# Minibinder variants against a TIGR03118 family protein

The target was a TIGR03118 family protein from an Acidobacteriota bacterium.

Target sequence: MPSPPTMRAIKWICITDTSLPAGFAPFGIRDLGGLVYVAFASSSGAAVGLIDIFKENGTFVKRLTHGAPLNQPWRFAAAPSNFGPLSNTLLVSNNTNSGTINGFNATTGQFVGAVKDTIGKVIYPNRRDGRERRIHVVF

Starting binder: EILKVLVTPAPQDGDKAFFANRVRNVKTGEISYIYKFVNEKGKVLEVRETAEGKESVSSEPLSEDDLKLAMELVKEGMEKFKELEAAEQ

In silico complex, binder last:
């Protein structure tokens, strides 16, 4: 079943990052806790990315992080408090065949680690919900 | 250089995203527009509009419903830029 149209929830936000390097374009967005996170990906498909934070009115707050391990980032989630070493981090998924998910400190942008299952394996998130494992993150 | 990006934030349930970008070519100074729709699987439709109004469309495989939604959002994005540009003048 296709998702219902999102027109009823339309809120146009005007954002600008005057320091954005050439060759980046927005690819993902999410409002988490009243802050708007935007993922920028390479227009050429290069293995790079960056994350900006804006207020809901579009005001630029900061460049949270850029560079590895970001690679075509696009989806965001707030990790719950019971998520092991990644508890309370900003989770960012990469839109690649491997589909990695990485956790970053939501204040400093420092990379904390990749999402793993309960036995330490890194999981690949191109499935929407990790229902086959005990990890419950919805992107 | 991106001069303005108009966005609709993704719904909390992680559905779809749309970006309307007004960009300046750094070499020529010409303004153009890029409209990008991204569905819940990361598949993209993109419309580019030159300063002269020429349009081109590229799209990864999308459902009929996604295509209809994407083109409606492109139309709304174009209208939103007209509003913003009128206010800038």
């Amino acid at each position: 079943m296709p998702s219902p149209p999102t027109m009823r929830a339309i809120k146009w936000i005007c954002i600008t990052d005057t320091s954005l390097p050439a060759g980046f374009a927005p690819f993902g967005i999410r409002d988490l806790g009243g802050l708007v996170y935007v993922a920028f990906a390479s227009s050429s498909g290069a293995a790079v990315g960056l994350i900006d934070i804006f207020k809901e009115n579009g005001t630029f707050v900061k460049r949270l992080t850029h560079g590895a391990p970001l690679n075509q980032p696009w989806r965001f989630a707030a990790a719950p408090s019971n998520f092991g070493p990644l508890s309370n981090t900003l989770l960012v998924s990469n839109n690649t065949n491997s589909g990695t998910i990485n956790g970053f400190n939501a204040t400093t942008g420092q990379f904390v680690g990749a999402v793993k299952d309960t036995i330490g394996k890194v999981i690949y998130p191109n499935r929407r919900d990790g229902r086959e494992r005990r990890i419950h993150v919805v992107f | 250089e991106i001069l303005k990006v108009l966005v609709t934030p993704a719904p909390q349930d992680g559905d779809k995203a749309f970006f309307a970008n007004r960009v300046r070519n750094v070499k020529t100074g010409e303004i153009s527009y890029i409209y990008k729709f991204v569905n819940e699987k990361g598949k993209v439709l993109e419309v580019r509009e030159t300063a002269e109004g020429k349009e081109s469309v590229s799209s990864e495989p999308l459902s009929e419903d996604d295509l209809k939604l994407a083109m409606e959002l492109v139309k709304e994005g174009m209208e939103k830029f007209k509003e913003l540009e009128a206010a800038e003048q």

All structures and outcomes here are computer predictions, and none was measured.

## The binder's sheet and loops

The variant G14Y, D15R, F19W ranked far worse than the starting design, the first incumbent. Binder F19 had packed on target P26, F27, G28 and I29, while the two loop positions contributed little contact. Tryptophan may have been too bulky there, but the variant had no reliable pose to check.

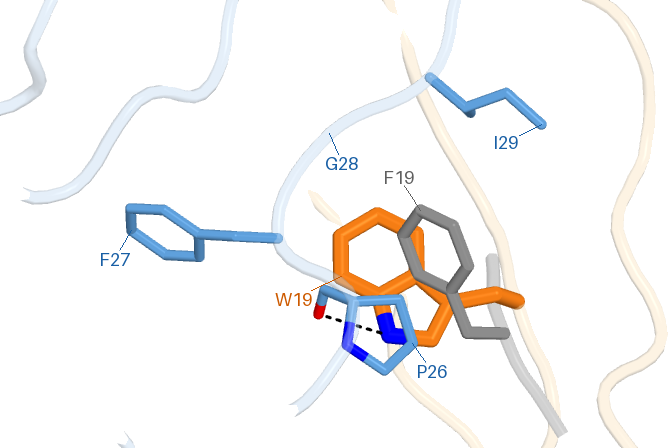
F19W beside target P26, F27, G28 and I29, with the old side chain gray, the new one orange and target residues blue. Throughout, dashed lines are the polar contacts of just the one model drawn; the description keeps to bonds found in a majority of the models.

With A10P, E40K and D65R, predicted affinity was far lower. The binder shifted, and position 40 lost its backbone hydrogen bond to target R75, possibly because lysine repelled the arginine. The new proline bonded through its backbone to target R8, while helix position 65 still made no steady contact.

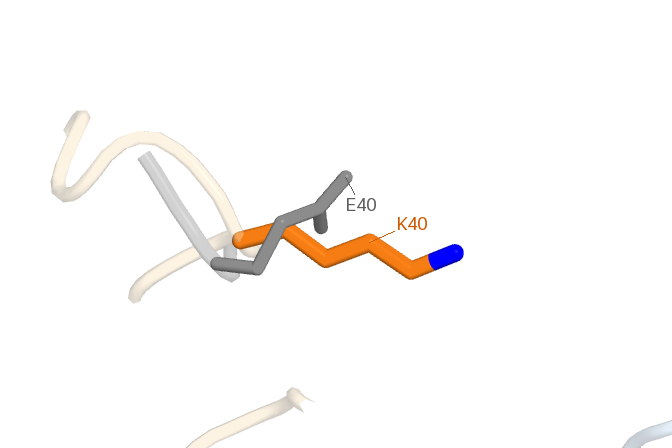
E40K, with the old binder laid onto the new pose and no target residue close enough to draw.

V7P, P9R and F18I made binding far less likely, by the model, and left the pose uncertain. Binder V7 had paired backbones with target I13, binder P9 had rested on the same residue, and binder F18 on target W12. Proline lacks an amide hydrogen, so it plausibly disrupted the strand pairing.

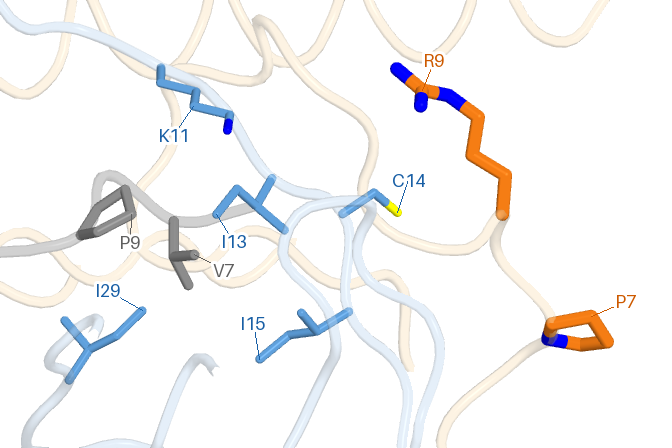
V7P and P9R near target I13, I15 and I29, with the variant laid onto the earlier pose.

L3S, F19Y and E40K together ranked far worse. Binder Y19 kept target P26 and F27 but lost G28 and I29, suggesting that its hydroxyl suited this nonpolar patch poorly. Serine dropped a marginal contact with target T16. This time K40 retained the bond to target R75, so lysine did not necessarily break it.

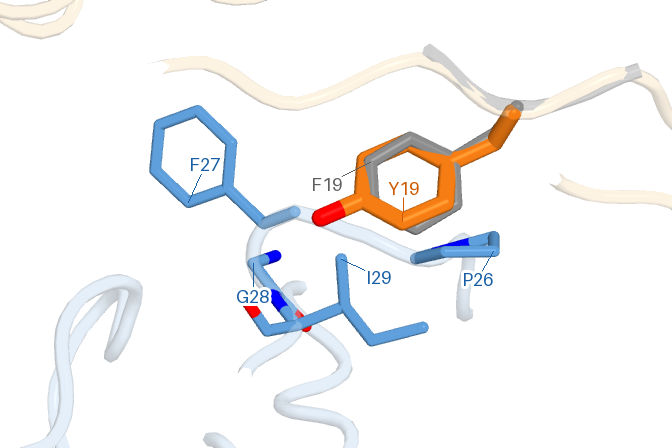
F19Y with target P26, F27, G28 and I29.

## The first strand and its neighbours

The substitutions K4R, V7L and Q12E were expected to reduce affinity greatly. The pose moved, binder positions 5 and 7 lost their backbone bonds to target I15 and I13, and R4 left target C14. Position 12 made no steady contact either way. Valine favors strands more than leucine does, which may have mattered.

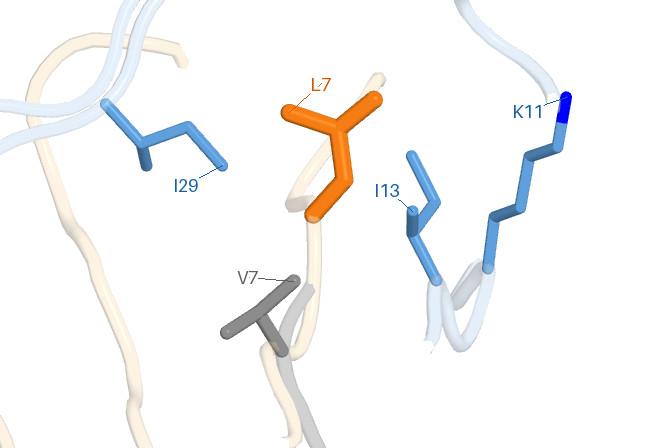
V7L near target K11, I13 and I29, with the old binder laid onto the new pose.

Predicted affinity was lower for T8S, F19L and K41M. Serine only brushed target W12, where threonine had packed, perhaps for want of a methyl group. Leucine kept the partners of binder F19, though with a smaller surface, and loop position 41 still grazed target W74.

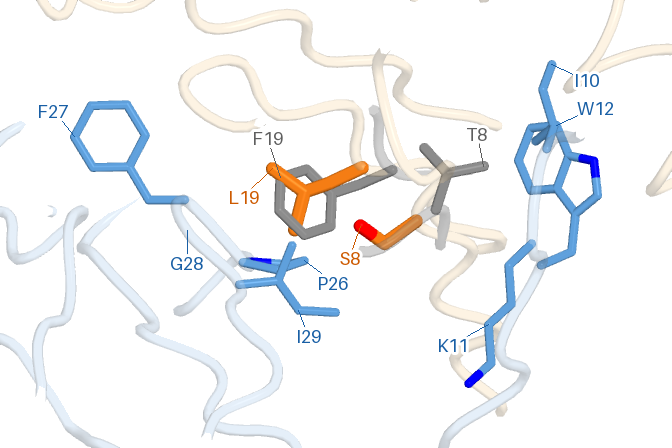
T8S and F19L with target W12, P26, F27, G28 and I29.

A variant carrying L3S, L6M and A17G ranked far below the incumbent. Binder L6 had packed on target W12 and C14, but methionine only skimmed W12 and I13. Positions 3 and 17 lost faint contacts, and binder I2, K4 and T8 also lost packing. Flexible methionine and a glycine in the second strand may have loosened the sheet.

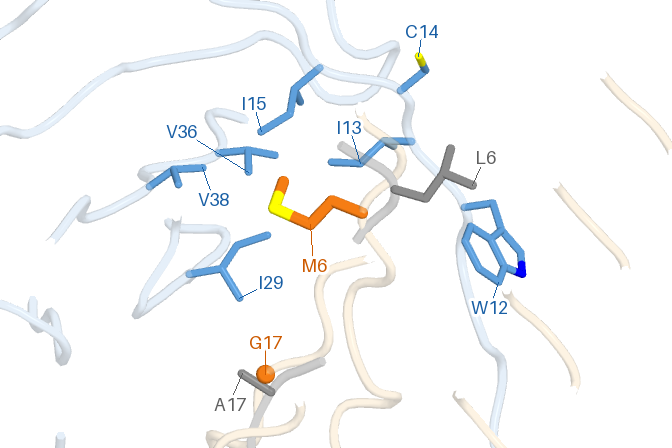
L6M and A17G near target W12, I13, C14 and I29.

By the model, L3Y, K4Q and E76G made the binder less likely to bind. Tyrosine reached target L20 but binder I2 lost it, so that contact merely changed hands. Q4 stayed on target C14. Position 76 had touched the target only lightly, though glycine could have destabilized its helix.

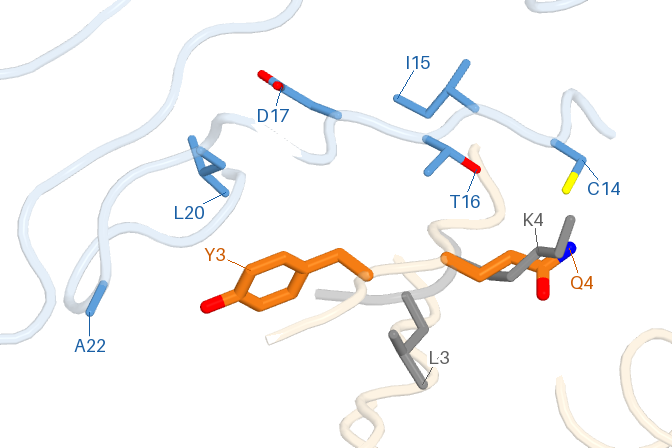
L3Y and K4Q near target C14, T16 and L20.

L6R, A10G and D15E gave a far lower predicted affinity and no dependable pose. Arginine put a charge where leucine had covered target W12 and C14, a plausible cost. Binder positions 10 and 15 had made little or no contact.

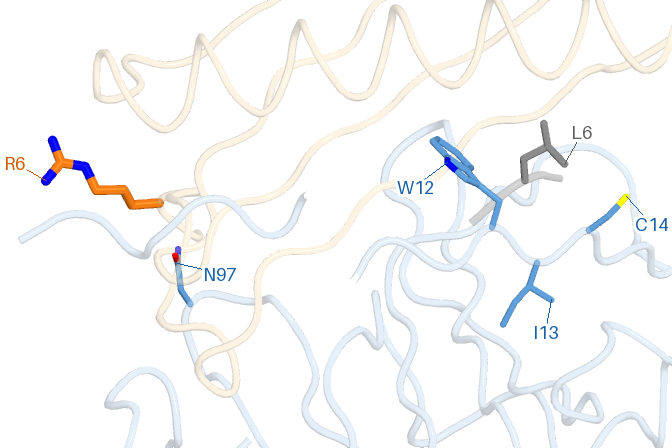
L6R near target W12, I13 and C14, with the variant laid onto the earlier pose.

The combination L3D, N21S, E79K ranked better and became the incumbent. Binder D3 and K79 made no steady contact, and S21 mostly withdrew from target P26, so their own contacts did not explain the gain. The first strand slid, however: binder L6 replaced V5 as the backbone partner of target I15 and packed on I15 and P26.

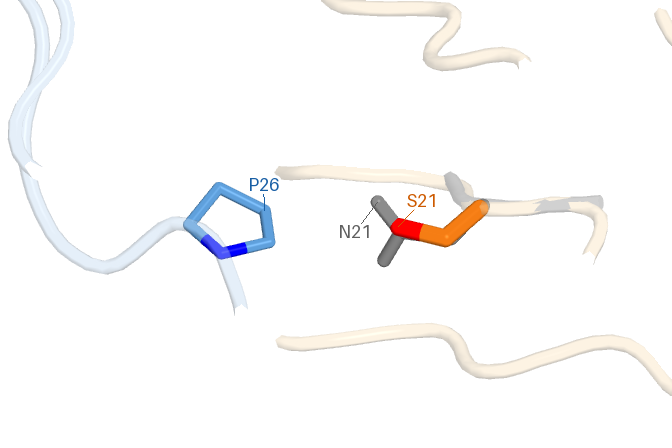
N21S beside target P26.

## The helix and strand around target W12

L62M, D66E and G77A were expected to enhance affinity, and all were carried forward. Binder A77 packed on target W12, which glycine had only grazed, while positions 62 and 66 stayed out of contact. Alanine adds a methyl group and favors helices, but its share of the gain was not isolated.

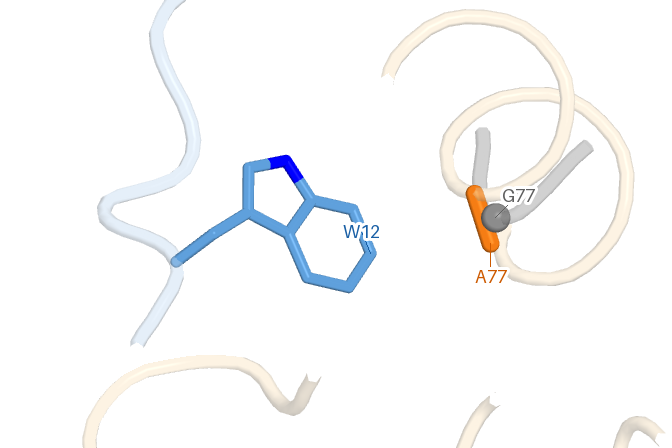
G77A beside target W12.

Predicted affinity rose again with P9F and P11V, giving a new incumbent. Binder F9 packed on target W12 and C14, where proline had met I10 and W12. Position 11 moved from target I29, R30, D31 and V36 to W12. The strand changed register, with binder T8 now pairing with target I15, A10 with I13 and D3 with G23. Removing both prolines probably allowed a more regular strand, with larger nonpolar side chains facing the tryptophan.

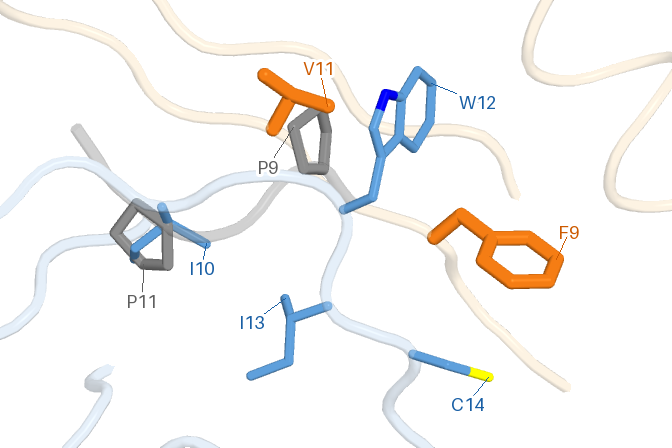
P9F and P11V near target W12, I13 and C14, with the old binder laid onto the new pose.

## Along the paired strand and across the sheet

T8N, D13E and G42W ranked worse than this incumbent, despite new contacts. Binder N8 kept the pairing with target I15 and added P26 and T16, while E13 reached target A9. W42 packed on target F27, W74 and N95 but lost glycine's backbone bond to N95, and binder V44 left F27. Crowding by tryptophan, or polar asparagine in a nonpolar site, could have been responsible.

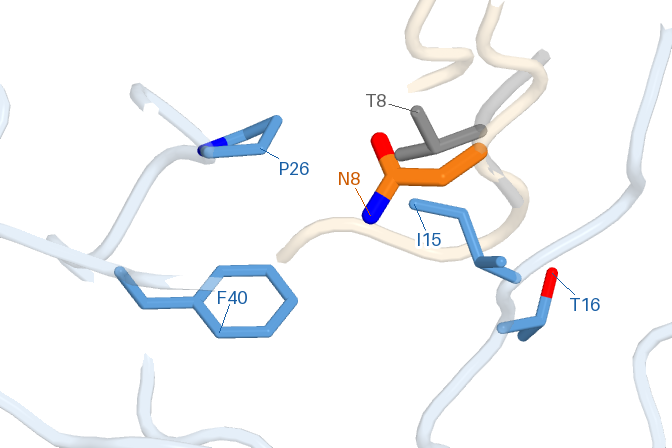
T8N with target I15, T16, P26 and F40.

The model judged A10S, F19Y and E40Q far less likely to bind. The pose shifted, binder position 10 lost its pairing with target I13, and the N-terminus lost bonds to target G23 and T18. Binder Y19 gave up target P26, again covering less than phenylalanine. Q40 preserved the backbone bond to target R75.

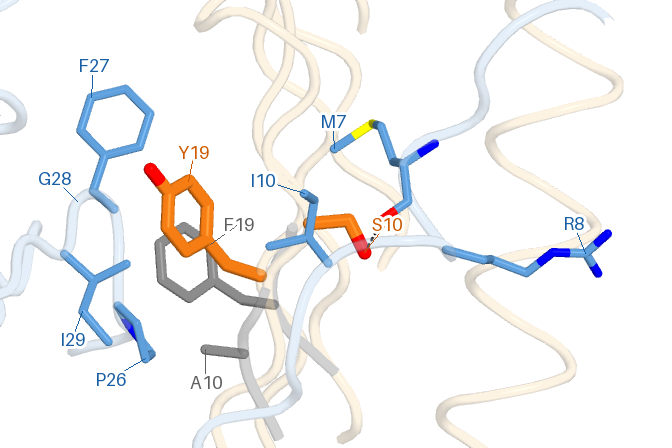
A10S and F19Y near target I10, F27, G28 and I29.

I2E with F18L left predicted affinity about unchanged, and the incumbent stayed. Glutamate only brushed target A22, where isoleucine had packed. Binder L18 still lay on target W12, although binder L73 lost that contact. Neither original side chain appeared essential in this pose.

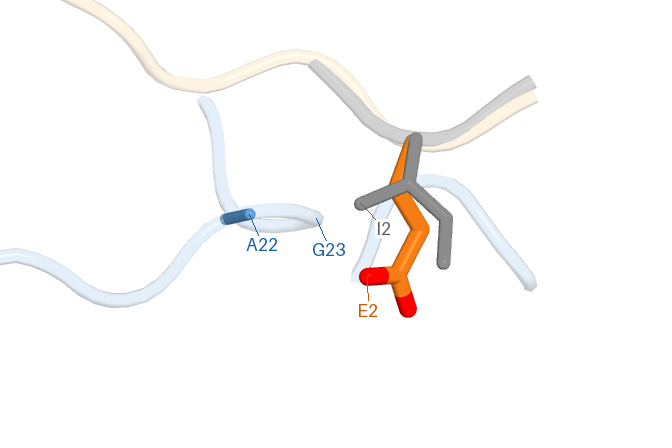
I2E near target A22 and G23.

T8V, V11W and V38I ranked level with the incumbent and were not kept. Binder V8 held the pairing with target I15 and added P26, W11 added target K11, and I38 remained on target F27 and W74. Binder K36 lost its hydrogen bond to the target P26 backbone, possibly offsetting the extra packing.

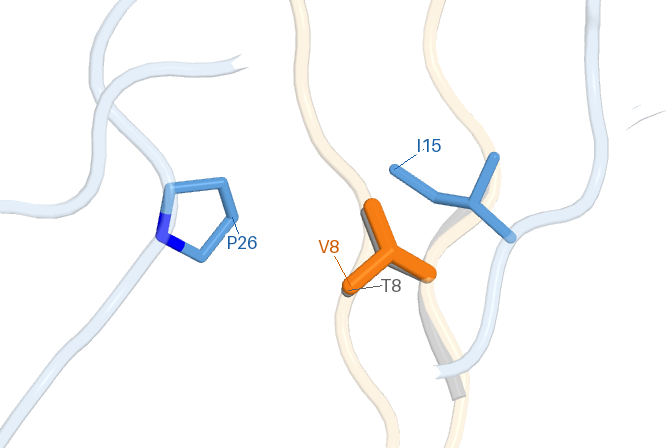
T8V with target I15 and P26.

Little change in affinity was expected from T8I, Q12F and A77G, so the incumbent remained. Binder I8 added target P26 and F40, and F12 extended from target I29 to R30 and D31. Binder G77 and L73 both lost packing on target W12. Either gains and losses cancelled, or alanine at 77 mattered only modestly.

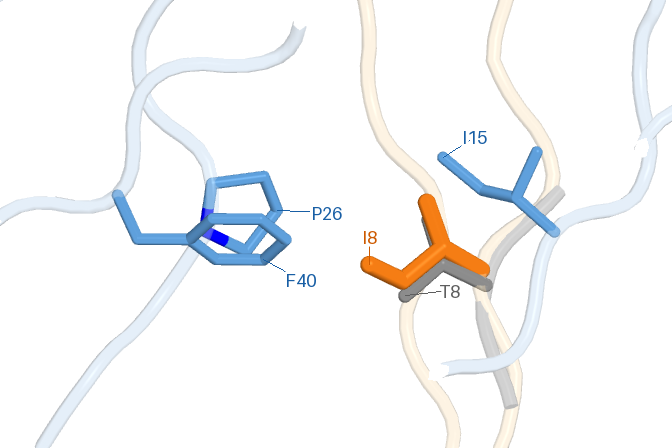
T8I with target I15, P26 and F40.

## The whole interface

The best design carried L3D, P9F, P11V, N21S, L62M, D66E, G77A and E79K. It ranked far better than the start, with a confidently predicted interface.

Final binder: EIDKVLVTFAVQDGDKAFFASRVRNVKTGEISYIYKFVNEKGKVLEVRETAEGKESVSSEPMSEDELKLAMELVKEAMKKFKELEAAEQ

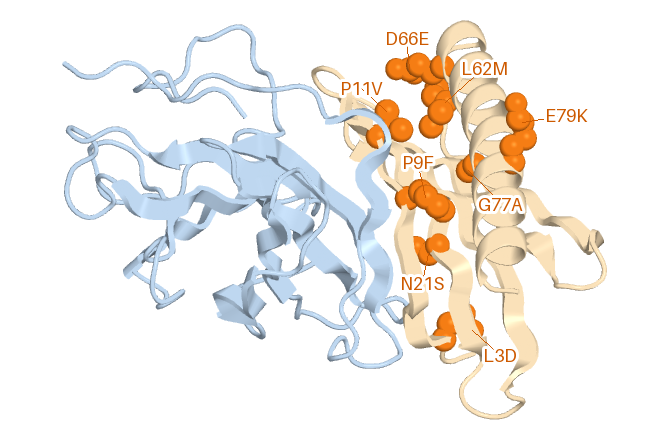
The final complex, with the target pale blue, the binder pale orange and side chains that differ from the start as orange spheres.

The predictions favor a proline-free first strand that pairs with the target backbone, through binder T8 to target I15, A10 to I13 and D3 to G23. Position 8 appears to accept any beta-branched residue: threonine, valine or isoleucine. They also favor largely nonpolar cover for target W12, supplied by binder F9, V11, F18, L73 and A77, together with E76 and K80.

On the target's P26 to I29 patch, phenylalanine at binder position 19 is the safest choice, with small aliphatic residues at 38 and 44 against target F27. Binder K36 bonds to the target P26 backbone, the backbones of binder D15 and E40 to target R75, and that of G42 to target N95.

The model's rankings argue against replacing F19, putting bulk at position 42, or placing proline or charge at the core of the paired strand, although each was tried only alongside other substitutions. Extra contacts did not reliably raise predicted affinity, and two of the three gains came with a change in strand register.